# A minibinder against a DUF2147 domain-containing protein

The target is a DUF2147 domain-containing protein from Bacteroidota.

Target sequence: MRLLSILILSLTCLLKPAYGPDTDTPANRICGKWESSEKNLVVEVYPYKNTFRAKMIRFTGGVSKAQPMESITDKKNPDPALRNRKVLGMDVVENLVYNPKSDSWENGRIYEIQSGKTWSAAAYLENENTLKVKGYWKVKLLGKTMTFHRL

Starting binder sequence: QKNLGNLSPEELEEVQKEAMKEFYKQMPKYYKLGLKAYLKEGGEDPEEFKKEFMEFWQDQGEDLLEDLKELQ

Modelled complex:
Amino acid sequence: MRLLSILILSLTCLLKPAYGPDTDTPANRICGKWESSEKNLVVEVYPYKNTFRAKMIRFTGGVSKAQPMESITDKKNPDPALRNRKVLGMDVVENLVYNPKSDSWENGRIYEIQSGKTWSAAAYLENENTLKVKGYWKVKLLGKTMTFHRL
Amino acid sequence: QKNLGNLSPEELEEVQKEAMKEFYKQMPKYYKLGLKAYLKEGGEDPEEFKKEFMEFWQDQGEDLLEDLKELQ
């Protein structure tokens, strides 16, 4: 998945019961398990200190009968010491900070496994079951929005 | 919108060529809009932005081409 969005091609109708974590704070509404609209990725968003992170819990990229999901490693990472770490369970979004004025999570970083590149990240809830995550370079105009649905 | 399933090798190559042509055709538009947003948000170095944007756009083009080849 690349940062720059050139085409938005698919309409995916995915209707699931919308049961996420019941949180008492506005910031914690982002928490829970989220499946991409393309159904190729599931992440879990969780609190970490005064921020939020997202970790990989299911994905199809690079998976085959010869290469099961649990064996896939972070081989494009620019740090050679990290290239043998497993993708499953790896944090791919970090440092999202809730801004109550905009009702969004801002100032994050998102790691793109396919390229080994890291981008700025922001997120907002379109509704309680739809999360929009934007990875961008320098300014949000130069970015791509990914859509996730609560599991 | 194009259906990428069941395309011939020649049709896939033409899709790649047209996508790359459109990608680079869009560069001046995104540079102008990106620079404007950068300056509005407090950016201080338009010449550095230009240099980094050219590298960014080239990197994104290489990534796009790699993705398009993996559709085969």

All structures and binding effects described here are computed predictions that only experiments could confirm.

1. The first round introduces F23Y+E41L into the binder, and the variant ranks lower than the starting design. On the first helix, E41 only grazes target K138 and V139, whereas leucine settles against V139. Neither phenylalanine nor tyrosine at position 23 has a lasting contact with the target. The new nonpolar contact looks reasonable, so the contacts do not explain the decline. The starting sequence remains the working design.

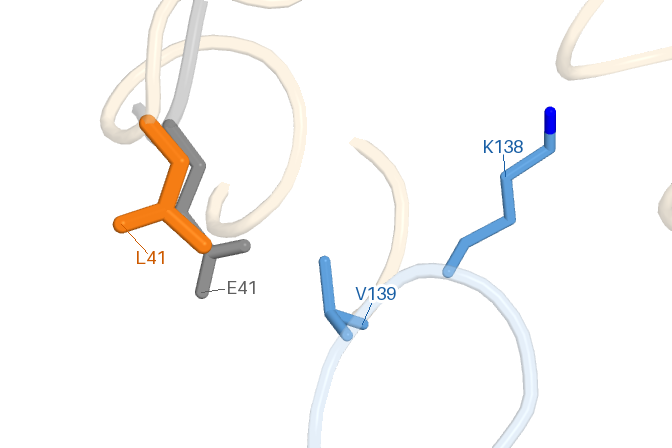
E41L beside target K138 and V139, with the old side chain in gray, the new one in orange and target residues in blue. Only one of the repeated predictions is pictured each time, with dashes for its possible hydrogen bonds; a bond that most other predictions lack is treated as absent in the text.

2. With A37Y+E41F+D63Q, the binder is far less likely to bind, by the model. In the working design, the small A37 lies against target V139, E41 sits beside it, and D63 on the second helix forms a salt bridge with target K117. The variant cannot be placed reliably. Two aromatic rings may crowd V139, and glutamine gives up the charge that attracts K117, but these effects cannot be separated.

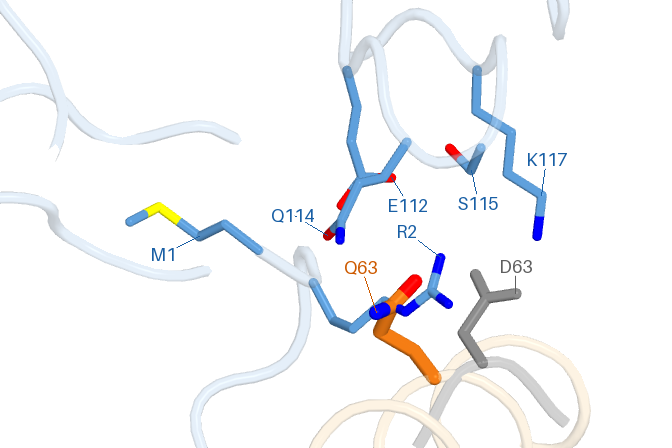
D63Q, overlaid on the earlier pose, near target E112, S115 and K117.

3. Q1L+Y30V+D63N is inferior by the score. Valine hardly reaches target L142, which the Y30 ring of the first helix covers. Asparagine keeps roughly the shape of D63 but loses the salt bridge to target K117 and merely brushes E112. Position 1 stays off the interface. Binder E41 gains contact with target V139, which apparently does not make up for the losses.

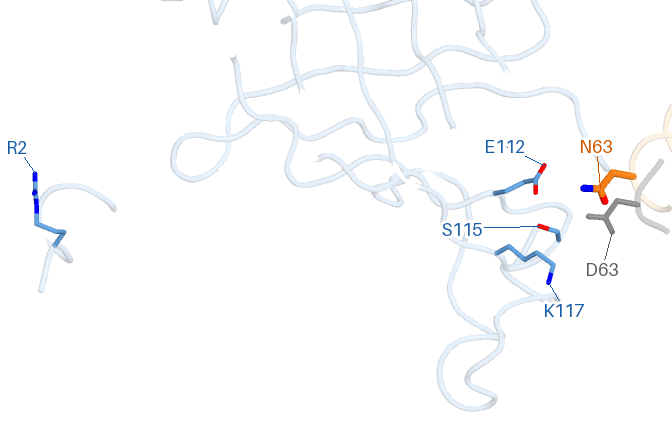
D63N near target E112, S115 and K117.

4. F56G+D63W+D67I ranks far lower, and no dependable complex emerges. F56, on the second helix, normally rests against the nonpolar side chains of target W119, W137 and L142. Glycine leaves that surface uncovered and also tends to destabilize helices. Tryptophan at 63 cannot supply the charge that pairs with target K117. Both are plausible causes, while D67 has no persistent contact to lose.

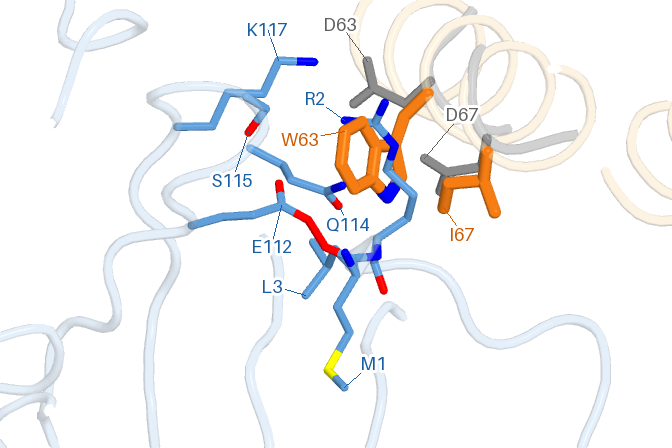
D63W and D67I, overlaid on the earlier pose, near target E112, Q114, S115 and K117.

5. F23L+E41G+E52L leaves the binder much less likely to bind, by the model. E52, on the second helix, does double duty: it lies against target W137 and K138, and its carboxylate pairs with the K138 amine. Leucine can offer only nonpolar contact, and glycine at 41 may loosen the first helix. With the variant's placement uncertain, these explanations remain inferences.

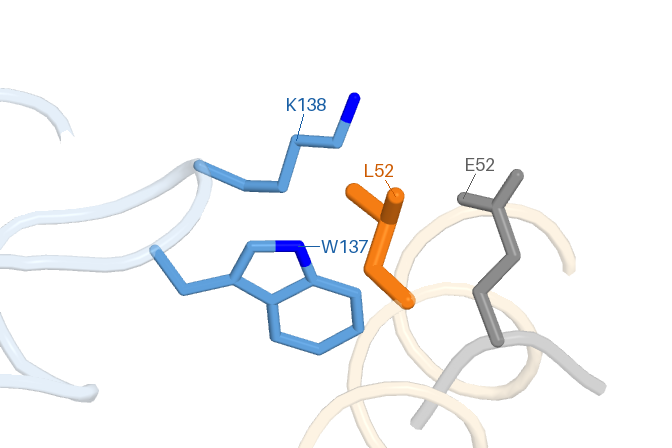
E52L beside target W137 and K138.

6. The related combination F23L+E41M+E52R is also far inferior by the score, again without a trustworthy pose. Arginine puts a positive charge where E52 pairs with target K138, so repulsion is plausible. Methionine suits a helix, which suggests that glycine was not the only difficulty in round 5. Both rounds remove the E52 charge, but both also carry F23L and replace E41.

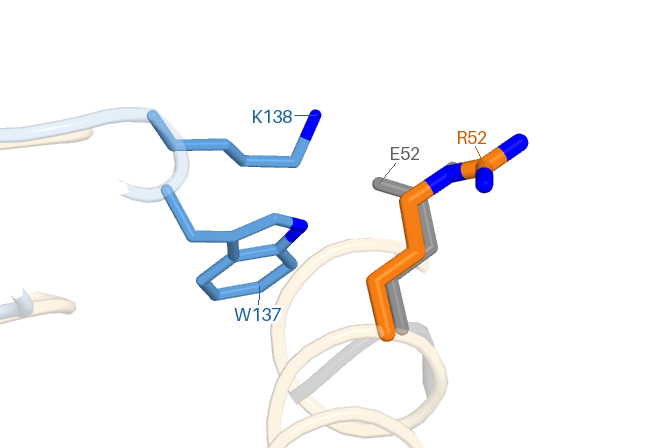
E52R, overlaid on the earlier pose, beside target W137 and K138.

7. F23H+Y38F ranks higher and becomes the working design. Y38, on the first helix, makes only glancing contact with target V139, while phenylalanine rests against target K138. A lysine has a long hydrocarbon stem, and a ring without a hydroxyl may fit against it more easily. H23 stays clear of the target, as F23 does. The visible change is at 38, although neither mutation is tested alone.

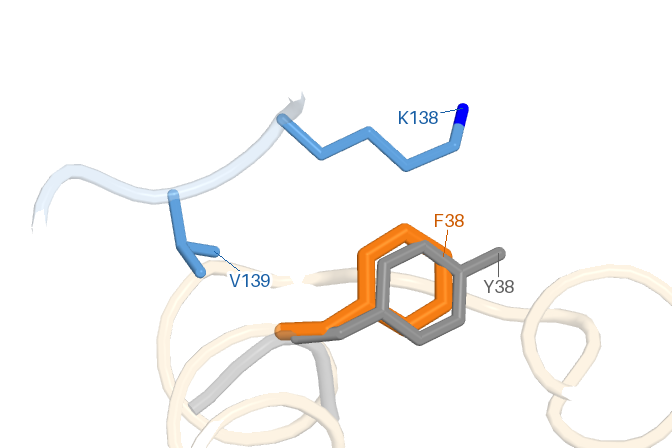
Y38F beside target K138 and V139.

8. By the model, L33K+E52L+D63A is much less likely to bind than the new working design. It removes the acids that pair with target K138 and K117 and puts a charge where L33, on the first helix, meets target L141. Alanine would relieve the proximity of D63 to the like-charged target E112, but any such benefit is not apparent. The model finds no convincing arrangement for the complex.

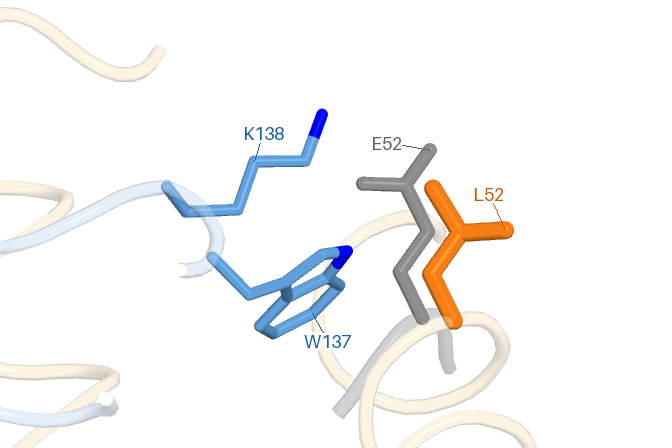
E52L next to target W137 and K138.

9. L33E+D45N+E48Q is superior by the score, and all three mutations are carried forward. Glutamate at 33 retains only a marginal contact with target L141, so close nonpolar packing there seems dispensable. Position 45, in a loop, and position 48, on the second helix, make no regular contact with the target before or after. Neutralizing these acids could alter the binder's own electrostatics, but the contacts leave the gain unexplained.

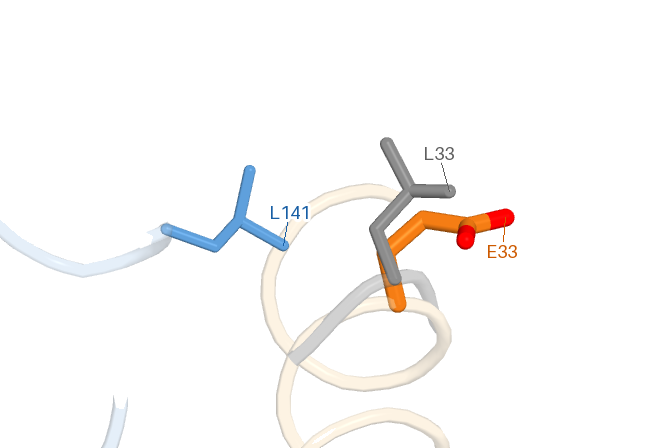
L33E beside target L141.

10. N45D+D59S ranks about level with the working design and is not kept. On the second helix, D59 forms a salt bridge with target K117, and serine replaces it with a hydrogen bond to the same lysine. A small neutral acceptor appears sufficient here, perhaps because binder D63 can still supply a negative charge. The restored D45 remains away from the target.

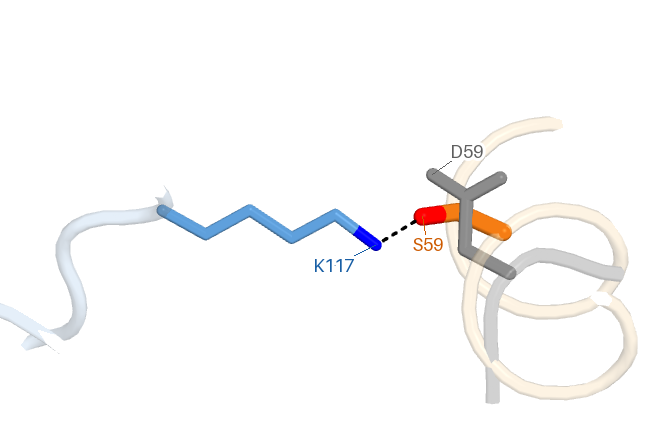
D59S beside target K117.

11. E33L+D59S is about as likely to bind as the working design, by the model, and is also set aside. Leucine recovers the contact with target L141, and S59 again hydrogen-bonds to target K117, while binder F38 loses its contact with target K138. These changes may offset one another. Position 33 seems to accept either leucine or glutamate.

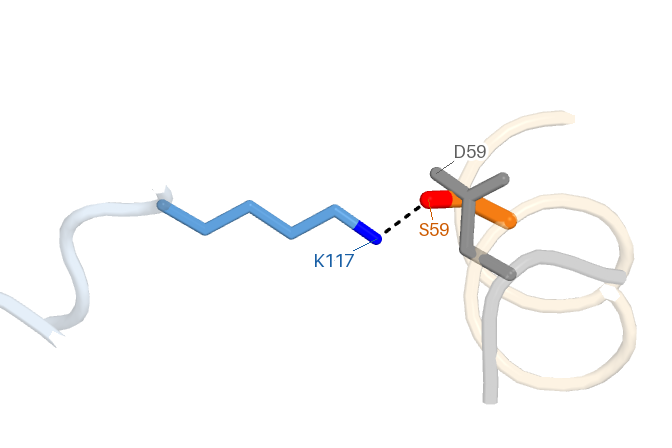
D59S next to target K117.

12. F49Y+E52M+Q60F, all on the second helix, is far inferior by the score and yields no reliable pose. F49 lies against target W137 and K138, where an added hydroxyl could be hard to accommodate. Methionine preserves much of the length of E52 but cannot form its salt bridge with K138. Phenylalanine adds bulk where Q60 only skims target W119 and K144. Any of these could contribute.

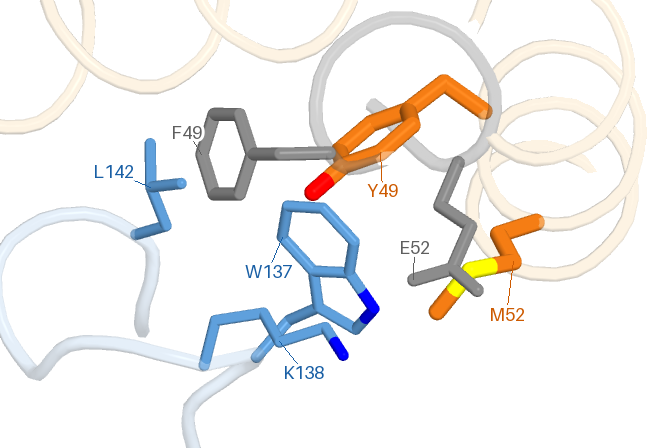
F49Y and E52M, overlaid on the earlier pose, near target W137, K138 and L142.

13. Y30V+F49M+F56I ranks far lower. The mutations remove the rings that meet target L142 (Y30), W137 and K138 (F49), and W119, W137 and L142 (F56). All the replacements are hydrophobic, yet the model cannot dock the variant with confidence, which suggests that shape matters as well. Valine and isoleucine also branch close to the backbone and suit helices less well than leucine does.

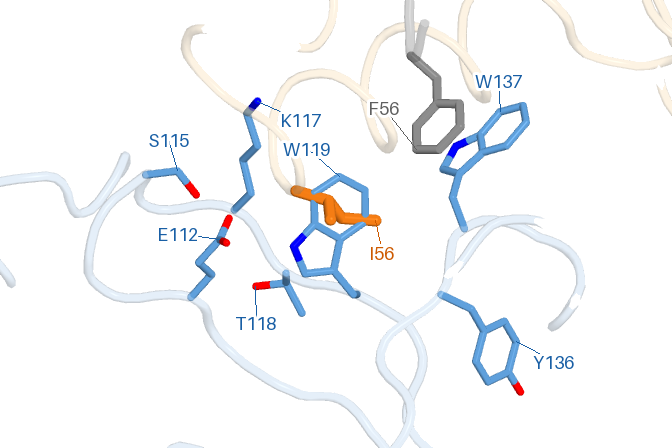
F56I, overlaid on the earlier pose, near target K117, W119 and W137.

14. E33L+F56L+D59S is more likely to bind, by the model, and becomes the working design. Leucine at 56 keeps the contacts with target W119 and W137 but gives up L142. Binder Q60 now lies against W119 and joins S59 in hydrogen-bonding to target K117. Binder E41 gains contact with target V139, while L33 only grazes L141. Round 11 contains the same mutations except F56L and makes no difference, so the leucine accounts for the gain in this background. Its smaller side chain may let the helix settle and bring Q60 within reach.

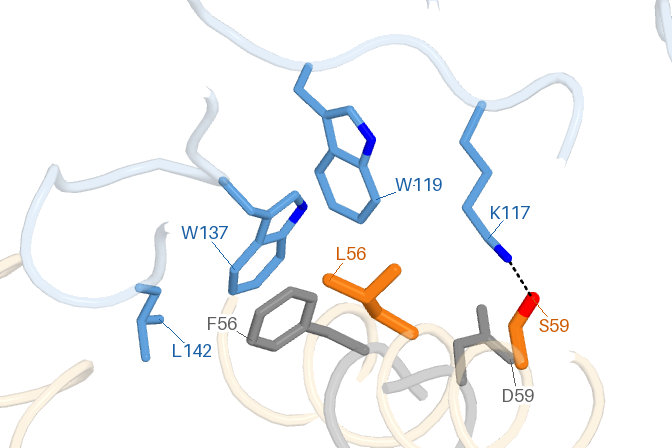
F56L and D59S among target K117, W119, W137 and L142.

15. Y30Q+L33R+F53L is far inferior by the score. Q30 still meets target L142, and R33 is as peripheral to target L141 as leucine is. On the second helix, F53 spans target W137 and L142, but leucine reaches only W137. Binder A37 gains contact with L141, while Q60 loses K117 and W119, and binder E70 loses its salt bridge to target K76. These distant losses suggest that the helix shifts, possibly for want of the F53 ring.

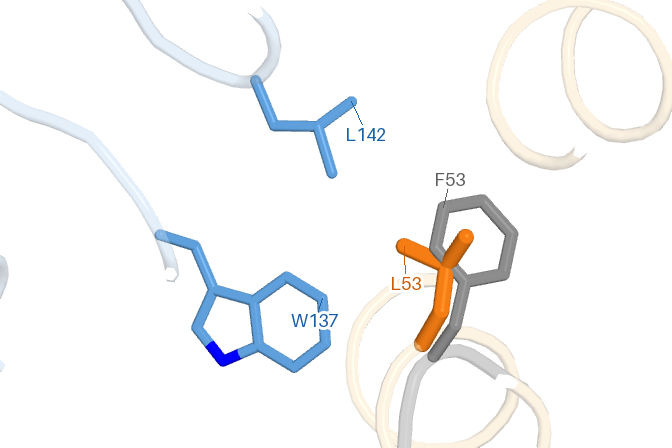
F53L beside target W137 and L142, with the old binder overlaid on the new pose.

16. V15I+M20L+Y30D ranks about the same, so the working design stands. Positions 15 and 20 lie on the first helix, outside the interface. Aspartate at 30 largely withdraws from target L142, binder A37 picks up target L141, and Q60 loses its hydrogen bond to target K117. The Y30 ring thus seems replaceable in this setting, which cautions against blaming position 30 alone for rounds 3, 13 and 15.

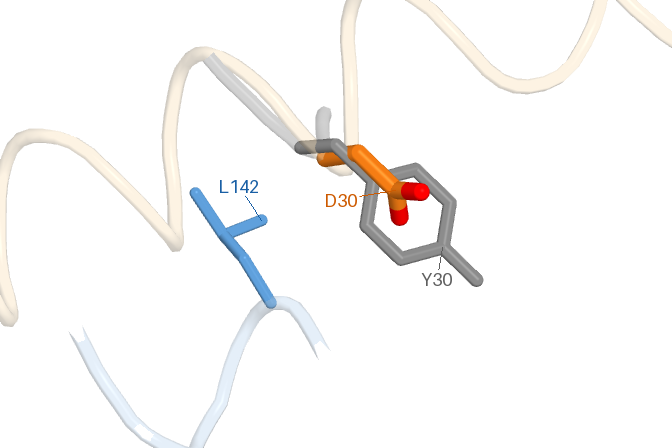
Y30D beside target L142.

17. L33F+E41R+F49V is far less likely to bind, by the model, and its position on the target is unresolved. Valine is probably too short to reproduce the contact of F49 with target W137 and K138. Arginine replaces E41 against target V139 and brings a positive charge near K138. Phenylalanine enlarges a residue that scarcely meets target L141. The individual effects cannot be told apart.

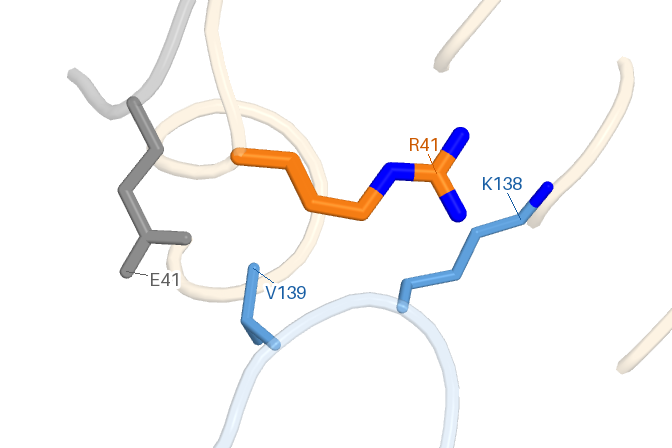
E41R, overlaid on the earlier pose, beside target K138 and V139.

18. E52D+F53L+Q60V ranks lower. Aspartate keeps the charge and the contact with target W137 but loses the salt bridge to K138, presumably because it is a methylene shorter. L53 again meets W137 without reaching target L142. Valine cannot make the side-chain hydrogen bond of Q60 to target K117 and only brushes W119. Each mutation shortens a side chain and gives up a contact, so the cost may be shared.

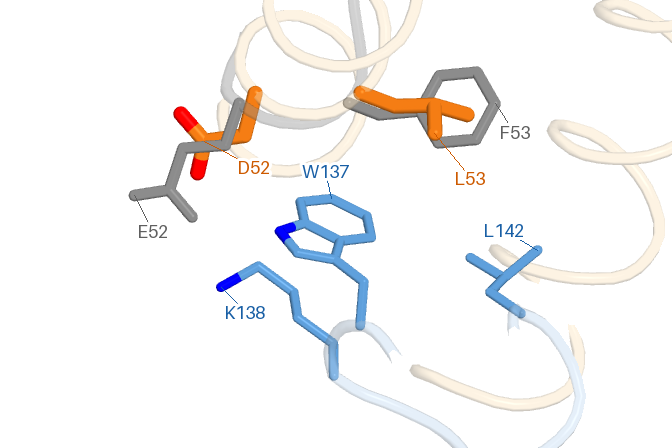
E52D and F53L near target W137, K138 and L142.

19. F53Y+L56R+Q60A is inferior by the score. Tyrosine preserves the contacts of F53 with target W137 and L142. Arginine stays against W137 and hydrogen-bonds to the backbone of target T118, but abandons W119. Alanine loses both W119 and the hydrogen bond to target K117. Elsewhere, binder Y30 parts from L142 and E70 from target K76. The new backbone bond apparently cannot compensate, and the working design is retained.

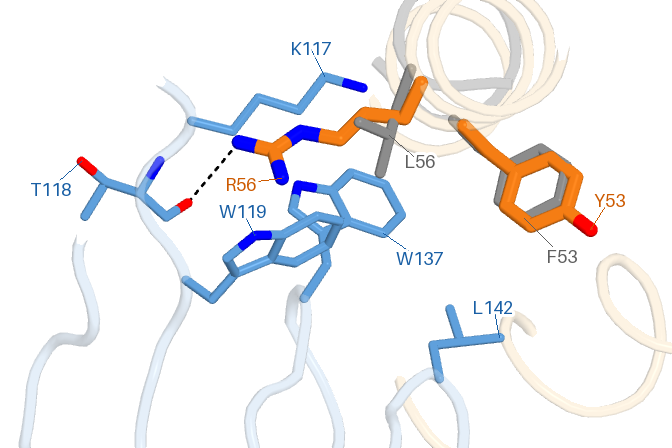
L56R and F53Y among target K117, T118, W119, W137 and L142.

The best design is the one from round 14, which ranks far higher than the start and has a confidently predicted interface. It carries F23H+Y38F+D45N+E48Q+F56L+D59S, with position 33 back at its original leucine.

Final binder sequence: QKNLGNLSPEELEEVQKEAMKEHYKQMPKYYKLGLKAFLKEGGENPEQFKKEFMELWQSQGEDLLEDLKELQ

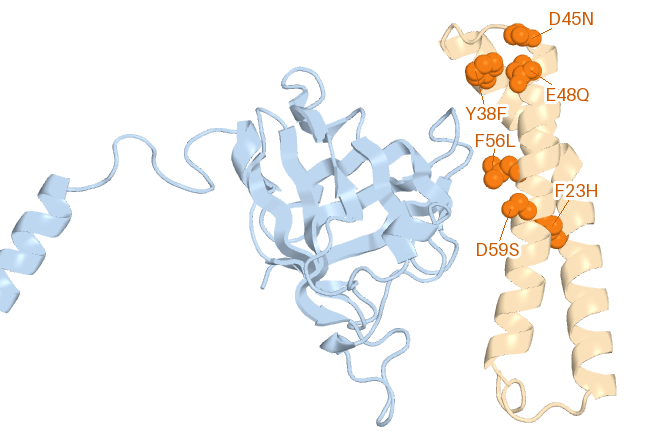
The final complex, with the target in pale blue, the binder in pale orange and side chains that differ from the start as orange spheres.

The predictions favor a binder whose second helix covers the target's exposed tryptophans with well-fitted nonpolar side chains. F49 lies against target W137 and K138, and F53 spans W137 and L142. At 56, leucine is preferred to phenylalanine against W119 and W137. The first helix covers the adjoining target loop, with the small A37 and E41 against V139 and F38 against K138 and V139. Y30 meets L142, although positions 30 and 33 tolerate some substitution.

Around this core, the predictions favor polar partners for the target's lysines. Position 52 suits an acid long enough to reach K138. Target K117 takes a salt bridge from D63 and hydrogen bonds from S59 and Q60, and Q60 also lies against W119. Binder E70 pairs with target K76 and hydrogen-bonds to Q114.

The changes to avoid are those that neutralize 52 or 63, shorten 52 or 60, replace the phenylalanines at 49 and 53, or put glycine, isoleucine or arginine at 56. Bulky residues at 37 and 41, and positive charge near K138, also appear only in lower-ranked designs. Because these mutations are all tested in combination, the warnings describe patterns in the predictions and do not establish the cost of any single change.